Side-chain replacements in a minibinder against ADP-ribosyl cyclase/cyclic ADP-ribose hydrolase

The target, ADP-ribosyl cyclase/cyclic ADP-ribose hydrolase from fabids (possibly one domain of it): MATKTFSSSSSSSRKYDVFLSFRGDDTRLSFTDHLYKSLSDKGIYTFRDDKKLEKGKDVAPELLKAIEESRFAIVIFSKDYASSTWCLVELANIVECKKELGLIVLPVFYHVEVEDVKERTWEFGKAFSKHYKTDSEDDMRKVKEWREALTEVASSIEG

The starting 90-residue minibinder: MSEEEKEKKEKKAERYKELKAQEAKFIDFIVALLEELREIERESEGDDDEEREEKIDEVKGKYFQSSGFSFLYEDLDEIIEELEEEEEEQ

The two are predicted to dock like this:
Amino acid sequence: MATKTFSSSSSSSRKYDVFLSFRGDDTRLSFTDHLYKSLSDKGIYTFRDDKKLEKGKDVAPELLKAIEESRFAIVIFSKDYASSTWCLVELANIVECKKELGLIVLPVFYHVEVEDVKERTWEFGKAFSKHYKTDSEDDMRKVKEWREALTEVASSIEG
Amino acid sequence: MSEEEKEKKEKKAERYKELKAQEAKFIDFIVALLEELREIERESEGDDDEEREEKIDEVKGKYFQSSGFSFLYEDLDEIIEELEEEEEEQ
């Protein structure tokens, strides 16, 4: 007896079309809201974690699972993106999913230069430098991972 | 409100409209890229990983050559600060 369920298709294993990674304080009044609405208007099912930025919340496992369940990730690099540990943890997981699950990653440079993200210079570098102020060996390992993730994603538009 | 303040407010409203128009074009560009990539993903479901990635890279290359994914608009920080001040007053 041939029993094949279409509910187990690859589309059902990918709950979202797009995962949005962004710094809410930089973009909340304009760009991210409009991008989200435009994607939704086209039937592109998009994860945007507005509610997890409420105070006191740790990075939730369901956020990381949403990255794994997305076909695409849009990373909106903005002035203070790299000052957020939350954003950098997301970014590292996005890079892991790119390598292991074929997640397609699209960087967007919102009033930051590509080179500033790649090299952590100017205002973007200033935001990132806050993480160098720890002596913890585990924290310095995370900072290295974040630095590499920034370079990889920002370099992906070159080819 | 003075005439000077009224003129400054009108100029800021005009810059805001210009910013939104350019944002809309940039967003349309992003959405068009995603629609094309989504179709490739659906069509390449039976392809091996190398063949799929080659198709994705071709589409990304097409959009990167047309100015990439950068949105740089003069005075953006000033415009955003003003909008946030207006929201807080509401």

The site combined a helical face of the target (F31, H34, L35, L39), hydrophobic strands (F72, I104, L106, V108) and the stretch from F109 to H111. The binder laid its first helix across the first two and ran a loop along the third. Structures and outcomes alike were computed, not measured, with each effect judged by comparing predicted interfaces. Each design was built on the best one so far, called the baseline.

The first design combined E23M, L33F and E41I in the binder's first helix. E23 had touched target F31 and hydrogen-bonded to Y110, L33 had met target L106, and E41 had formed salt bridges with target R14 and R71. The replacements spared predicted affinity, and the starting design remained the baseline. The polar bonds disappeared while I41 reached target F72, so losses and gains may have cancelled.

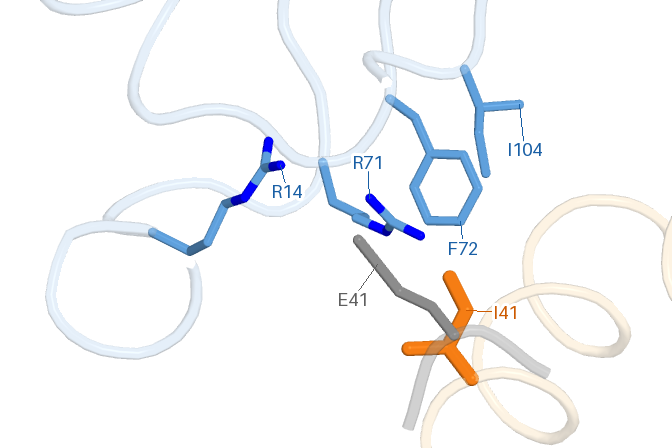
E41I is shown with the old side chain gray, the new one orange, and target R14, R71, F72 and I104 blue. Each close-up shows one of several predicted models, with close polar atoms joined by dashes; the text counts only contacts that most of the models share.

Next came E35D, I56L and L76I, at positions that had grazed target K42 and I44, touched I104 and touched H111, respectively. By the model's reckoning, this variant was as good a binder as the baseline, which stayed. L56 kept target I104, as might suit a similar hydrocarbon, while I76 lost contact.

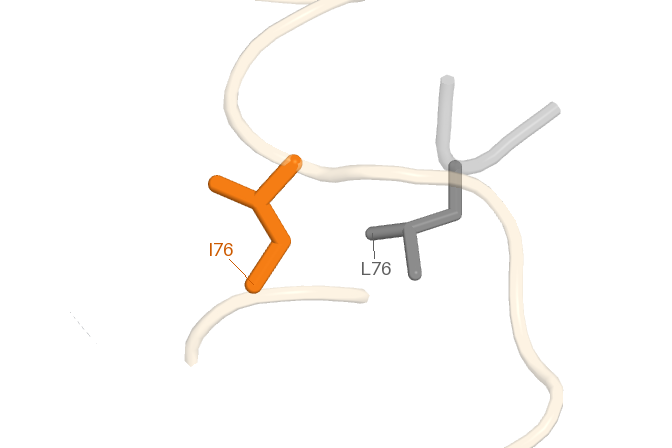
L76I is shown with the old binder laid onto the new pose.

E23M returned alongside A24M and E41L, replacing the same two glutamates and an alanine with no steady contact. The design was predicted to outperform the baseline and took its place. M23 lay against target S30, F31 and H34, M24 against target H34, and L41 against target F72 and I104. Wider nonpolar packing probably suited these rings and hydrocarbons, though no single replacement could be credited.

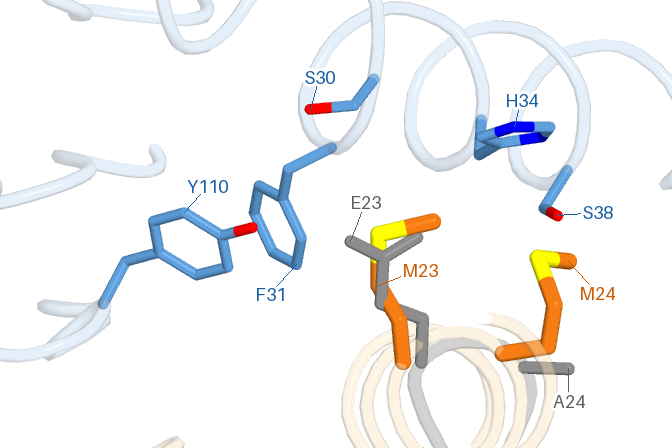
E23M and A24M are shown with target S30, F31, H34 and Y110.

L34T, S67M and I80L followed. Only L34 had held steady contacts, with target V18, F72 and L106. The predicted binding outlook was positive, and all three joined the baseline. T34 met target L39 and I44, binder R38 gained a hydrogen bond to the target G43 backbone, and M67 and L80 stayed off the interface. The smaller threonine may have let the helix settle differently, but its effect was not isolated.

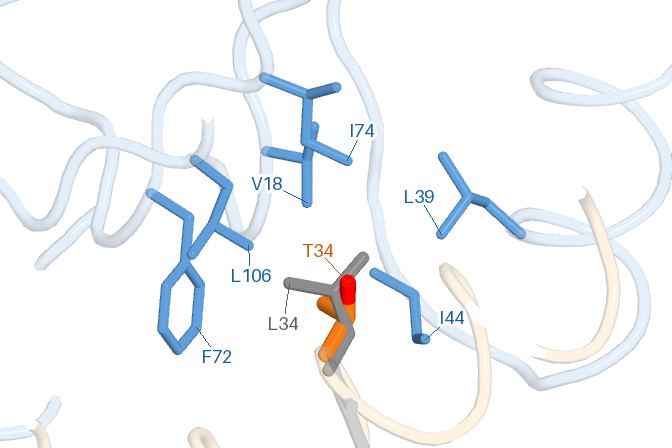
L34T is shown with target V18, L39, I44, F72 and L106.

D49E in the second helix came with G68N and S70P in the loop, where S70 had brushed target F109 and V114. Introduced together, they impaired modelled binding and were dropped. Binder F69 and F71 lost their backbone hydrogen bonds to target F109, suggesting a distorted loop.

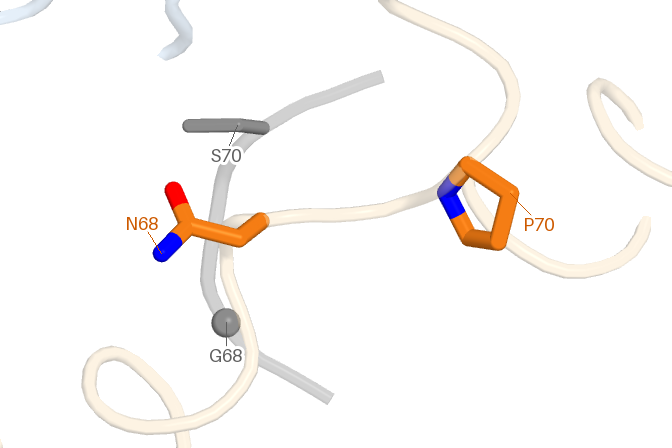
S70P and G68N are shown with the old binder laid onto the new pose.

S70P was then combined with E35A and Y73I. E35 had rested on target K42, and Y73 had made a backbone hydrogen bond with target H111. The set compromised predicted affinity and was discarded. I73 kept its bond and P70 touched target F109, but both backbone bonds to F109 vanished again. Rigid proline, common to both designs, was the likely cause.

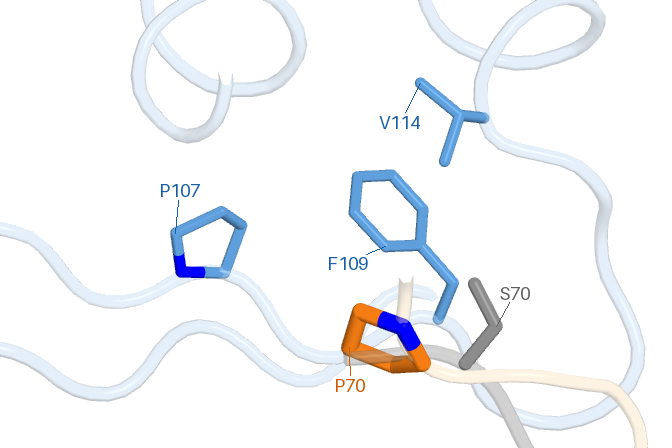
S70P is shown with target P107, F109 and V114.

Another design carried I27K, R52Y and L72M. I27 had nestled among target F31, H34 and L35, L72 had met target H111 and V112, and R52 had been free. The model rated it a far weaker binder than the baseline and could not place it reliably. A charge in the largely nonpolar pocket around binder position 27 was a plausible reason.

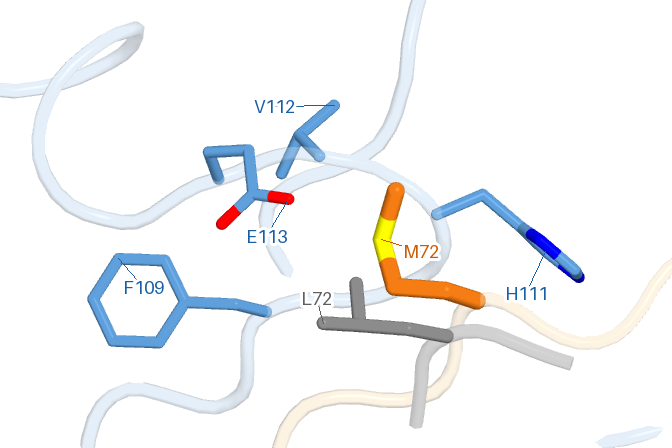
L72M is shown with target F109, H111, V112 and E113.

T34S, R38V and D77I came next. T34 had touched target L39 and I44, R38 had bonded to target D17 and G43, and D77 had hydrogen-bonded to target S30. In the prediction, the design underperformed the baseline. S34 moved to target F72, while V38 and I77 offered only packing. Binder R42 took over the bonds to target D17 and G43, apparently without offsetting losses that extended to binder L33, K60 and F69.

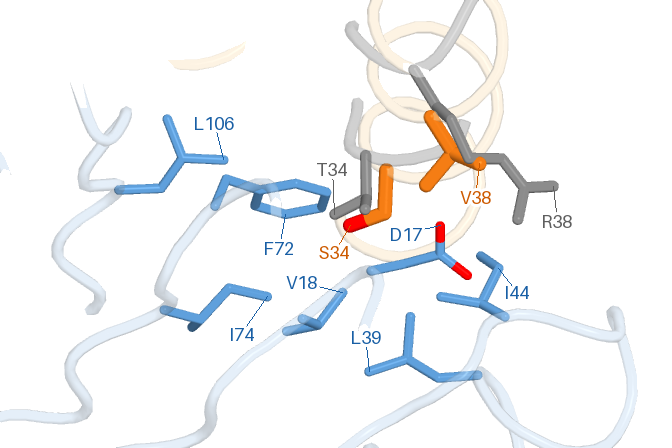
R38V and T34S are shown with target D17, L39, I44 and F72.

I27S, T34H and F64L altered the residues facing the target's F31 pocket, L39 and I157, respectively. The computed outlook was strongly negative, and no dependable pose emerged. Serine may have underfilled the pocket, or histidine may have crowded its neighbors.

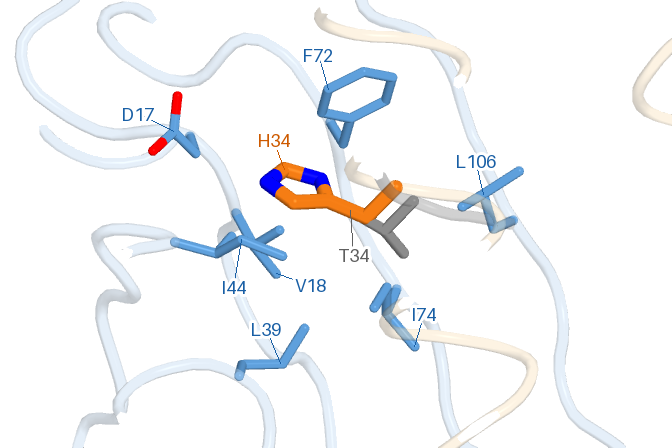
T34H is shown on the earlier design's pose, with target V18, L39, I44 and F72.

K60R, F69L and L76S followed. K60 had touched target L106 and bonded to the V105 backbone, F69 had engaged target F109 and I157, and L76 no longer had a steady partner. In this binder, the three impaired predicted binding. L69 kept its contacts and S76 bonded to target H111, but R60 and Y73 lost their hydrogen bonds, perhaps a poor trade.

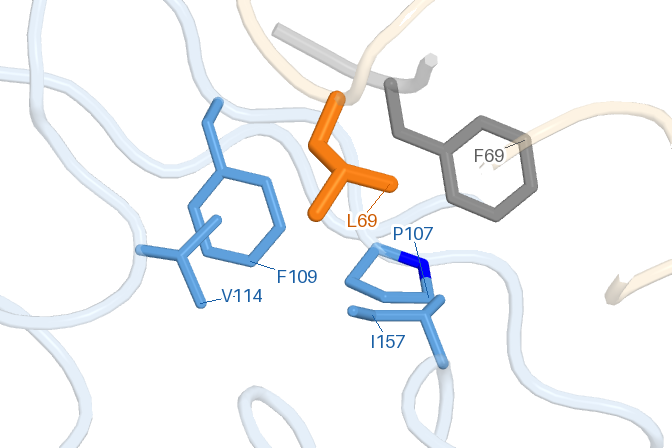
F69L is shown with target P107, F109, V114 and I157.

R52T, D57N and Q90N changed residues without lasting target contacts. They left expected affinity about the same and were not kept. The new side chains made none either, which probably explained the indifference.

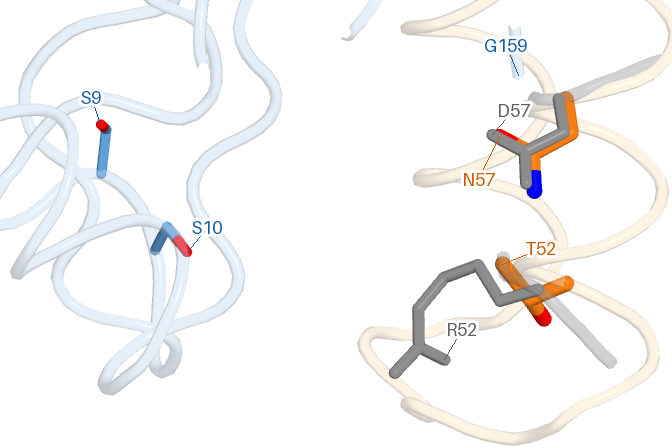
D57N and R52T are shown with target S9, S10 and G159.

F71K arrived with E74L and L76H. F71 had lain against target Y110 and H111 while pairing with the backbone of F109 and H111, and E74 had skimmed target H111. By the model's estimate, this was a much weaker binder than the baseline. K71 disengaged, and neighboring binder F69 and L72 lost contacts, suggesting that the phenyl ring had helped anchor the loop.

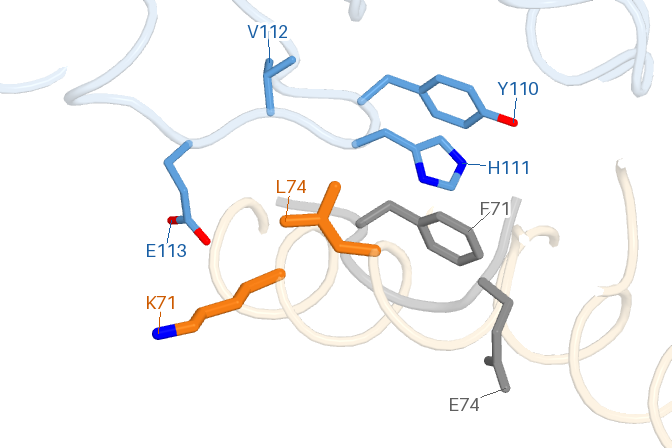
F71K and E74L are shown with target Y110 to E113, the old binder laid onto the new pose.

F71I replaced the same ring, together with D75K, at a position grazing target H111, and L76I. The design was predicted to fall far below the baseline. I71 touched target H111 and E113 but lost Y110 and the backbone pairing, and K75 sat near the like-charged target K79. Hydrophobicity alone seemed insufficient at binder position 71, although repulsion may have contributed.

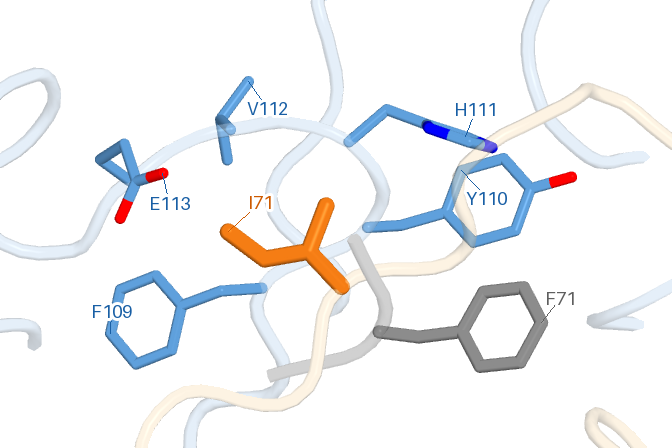
F71I is shown with target F109 to E113.

L37M, E74K and D77V changed a leucine lying on target F72 and L106, and acids near target H111 and S30. The modelled outlook was sharply negative. M37 and binder K60 lost their packing with target L106, K74 met target H111, and V77 exchanged target S30 for Y110 and H111. Poorer strand coverage or the lost acids may have mattered, but the contacts hardly explained so large a drop.

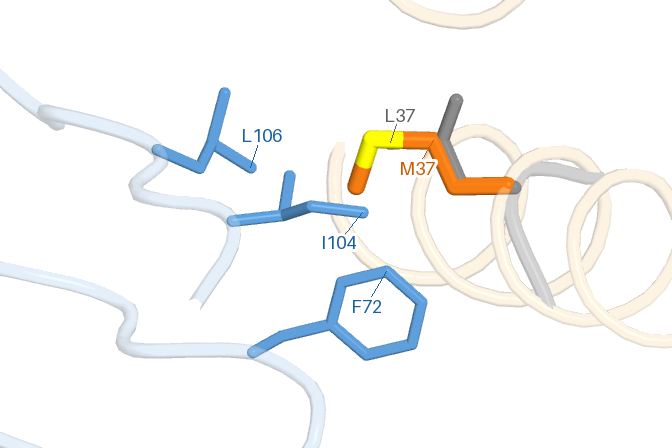
L37M is shown with target F72, I104 and L106.

K20N, M23W and F64V came next. K20 had brushed target H34, M23 had covered target S30, F31 and H34, and F64 had met target I157. Together they had little effect on predicted binding, so the baseline stood. W23 kept those partners and added a hydrogen bond to target Y110, while V64 still reached target I157. Both positions appeared tolerant of size changes.

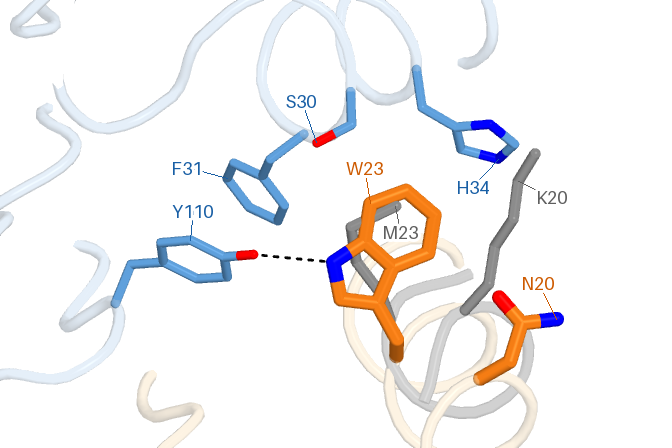
M23W and K20N are shown with target S30, F31, H34 and Y110.

F26V, K60F and D77Q replaced a ring resting on target F31 and V108, and the hydrogen-bond partners of target V105 and S30. They severely compromised computed affinity. The binder shifted, V26 lost contact and both backbone bonds to target F109 broke, despite new contacts from F60 and Q77. Valine was possibly too short to stand in for the ring.

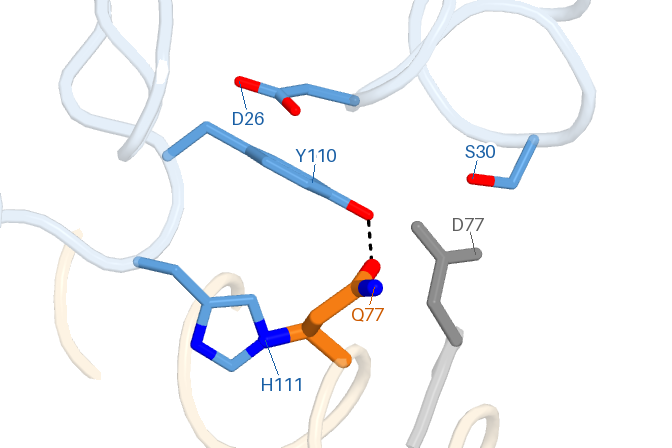
D77Q is shown with target D26, S30, Y110 and H111, the old binder laid onto the new pose.

L33D, F69L and Y73Q altered residues engaging target L106, F109 and H111, respectively. The model judged this variant far weaker than the baseline and found no trustworthy pose. Aspartate against the hydrophobic target L106 was a likely liability, though the loop replacements could have shared the blame.

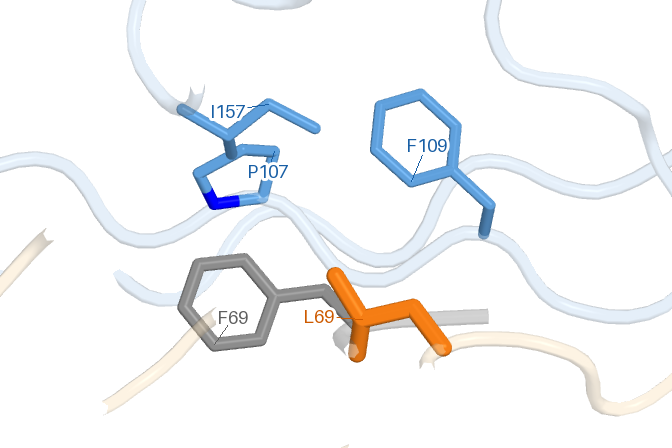
F69L is shown with target P107, F109 and I157.

L41D, I56F and L76Q followed. L41 had touched target R71, F72 and I104, I56 had shared target I104, and L76 had been free. The design was predicted to underperform the baseline. D41 formed a salt bridge with target R71 and Q76 met target Y110, but F56 lost contact and the pose shifted, drawing binder I27 off target F31 and H34. The ion pair apparently could not replace the lost packing.

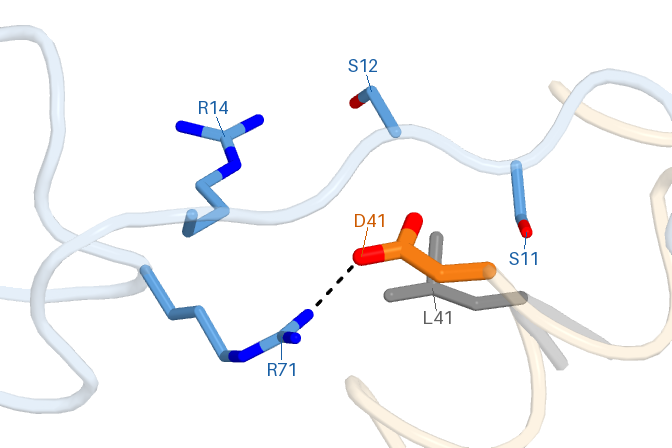
L41D is shown with target S11, S12, R14 and R71, the old binder laid onto the new pose.

The best design overall carried E23M, A24M, L34T, E41L, S67M and I80L. It had a confidently modelled interface and was predicted to bind far better than the start.

Its sequence: MSEEEKEKKEKKAERYKELKAQMMKFIDFIVALTEELREILRESEGDDDEEREEKIDEVKGKYFQSMGFSFLYEDLDEILEELEEEEEEQ

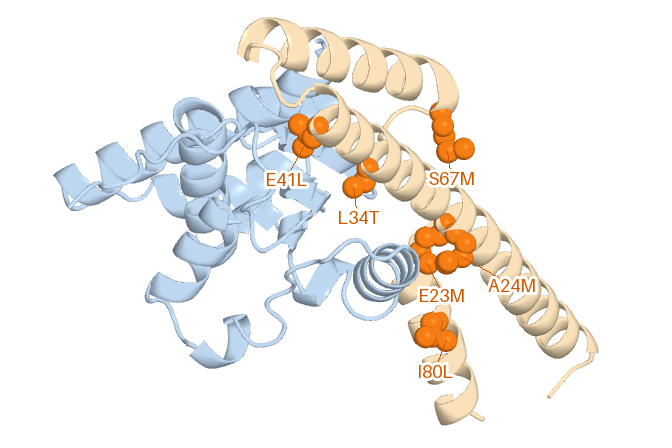
The final complex is shown with the target pale blue, the binder pale orange and the replaced side chains as orange spheres.

Although grouped replacements left individual roles inferred, the predictions favored a largely nonpolar face on the binder's first helix: M23, M24, F26 and I27 around target F31 and H34, and L33, L37 and L41 across target F72, I104 and L106. They favored threonine at binder position 34, with R38, K60 and D77 supplying polar bonds. In the binder's loop, they favored aromatic F71 and a backbone paired with target F109 and H111. They disfavored designs with charged or polar residues at binder positions 27 and 33, aspartate at 41, proline at 70, or no ring at 26 or 71.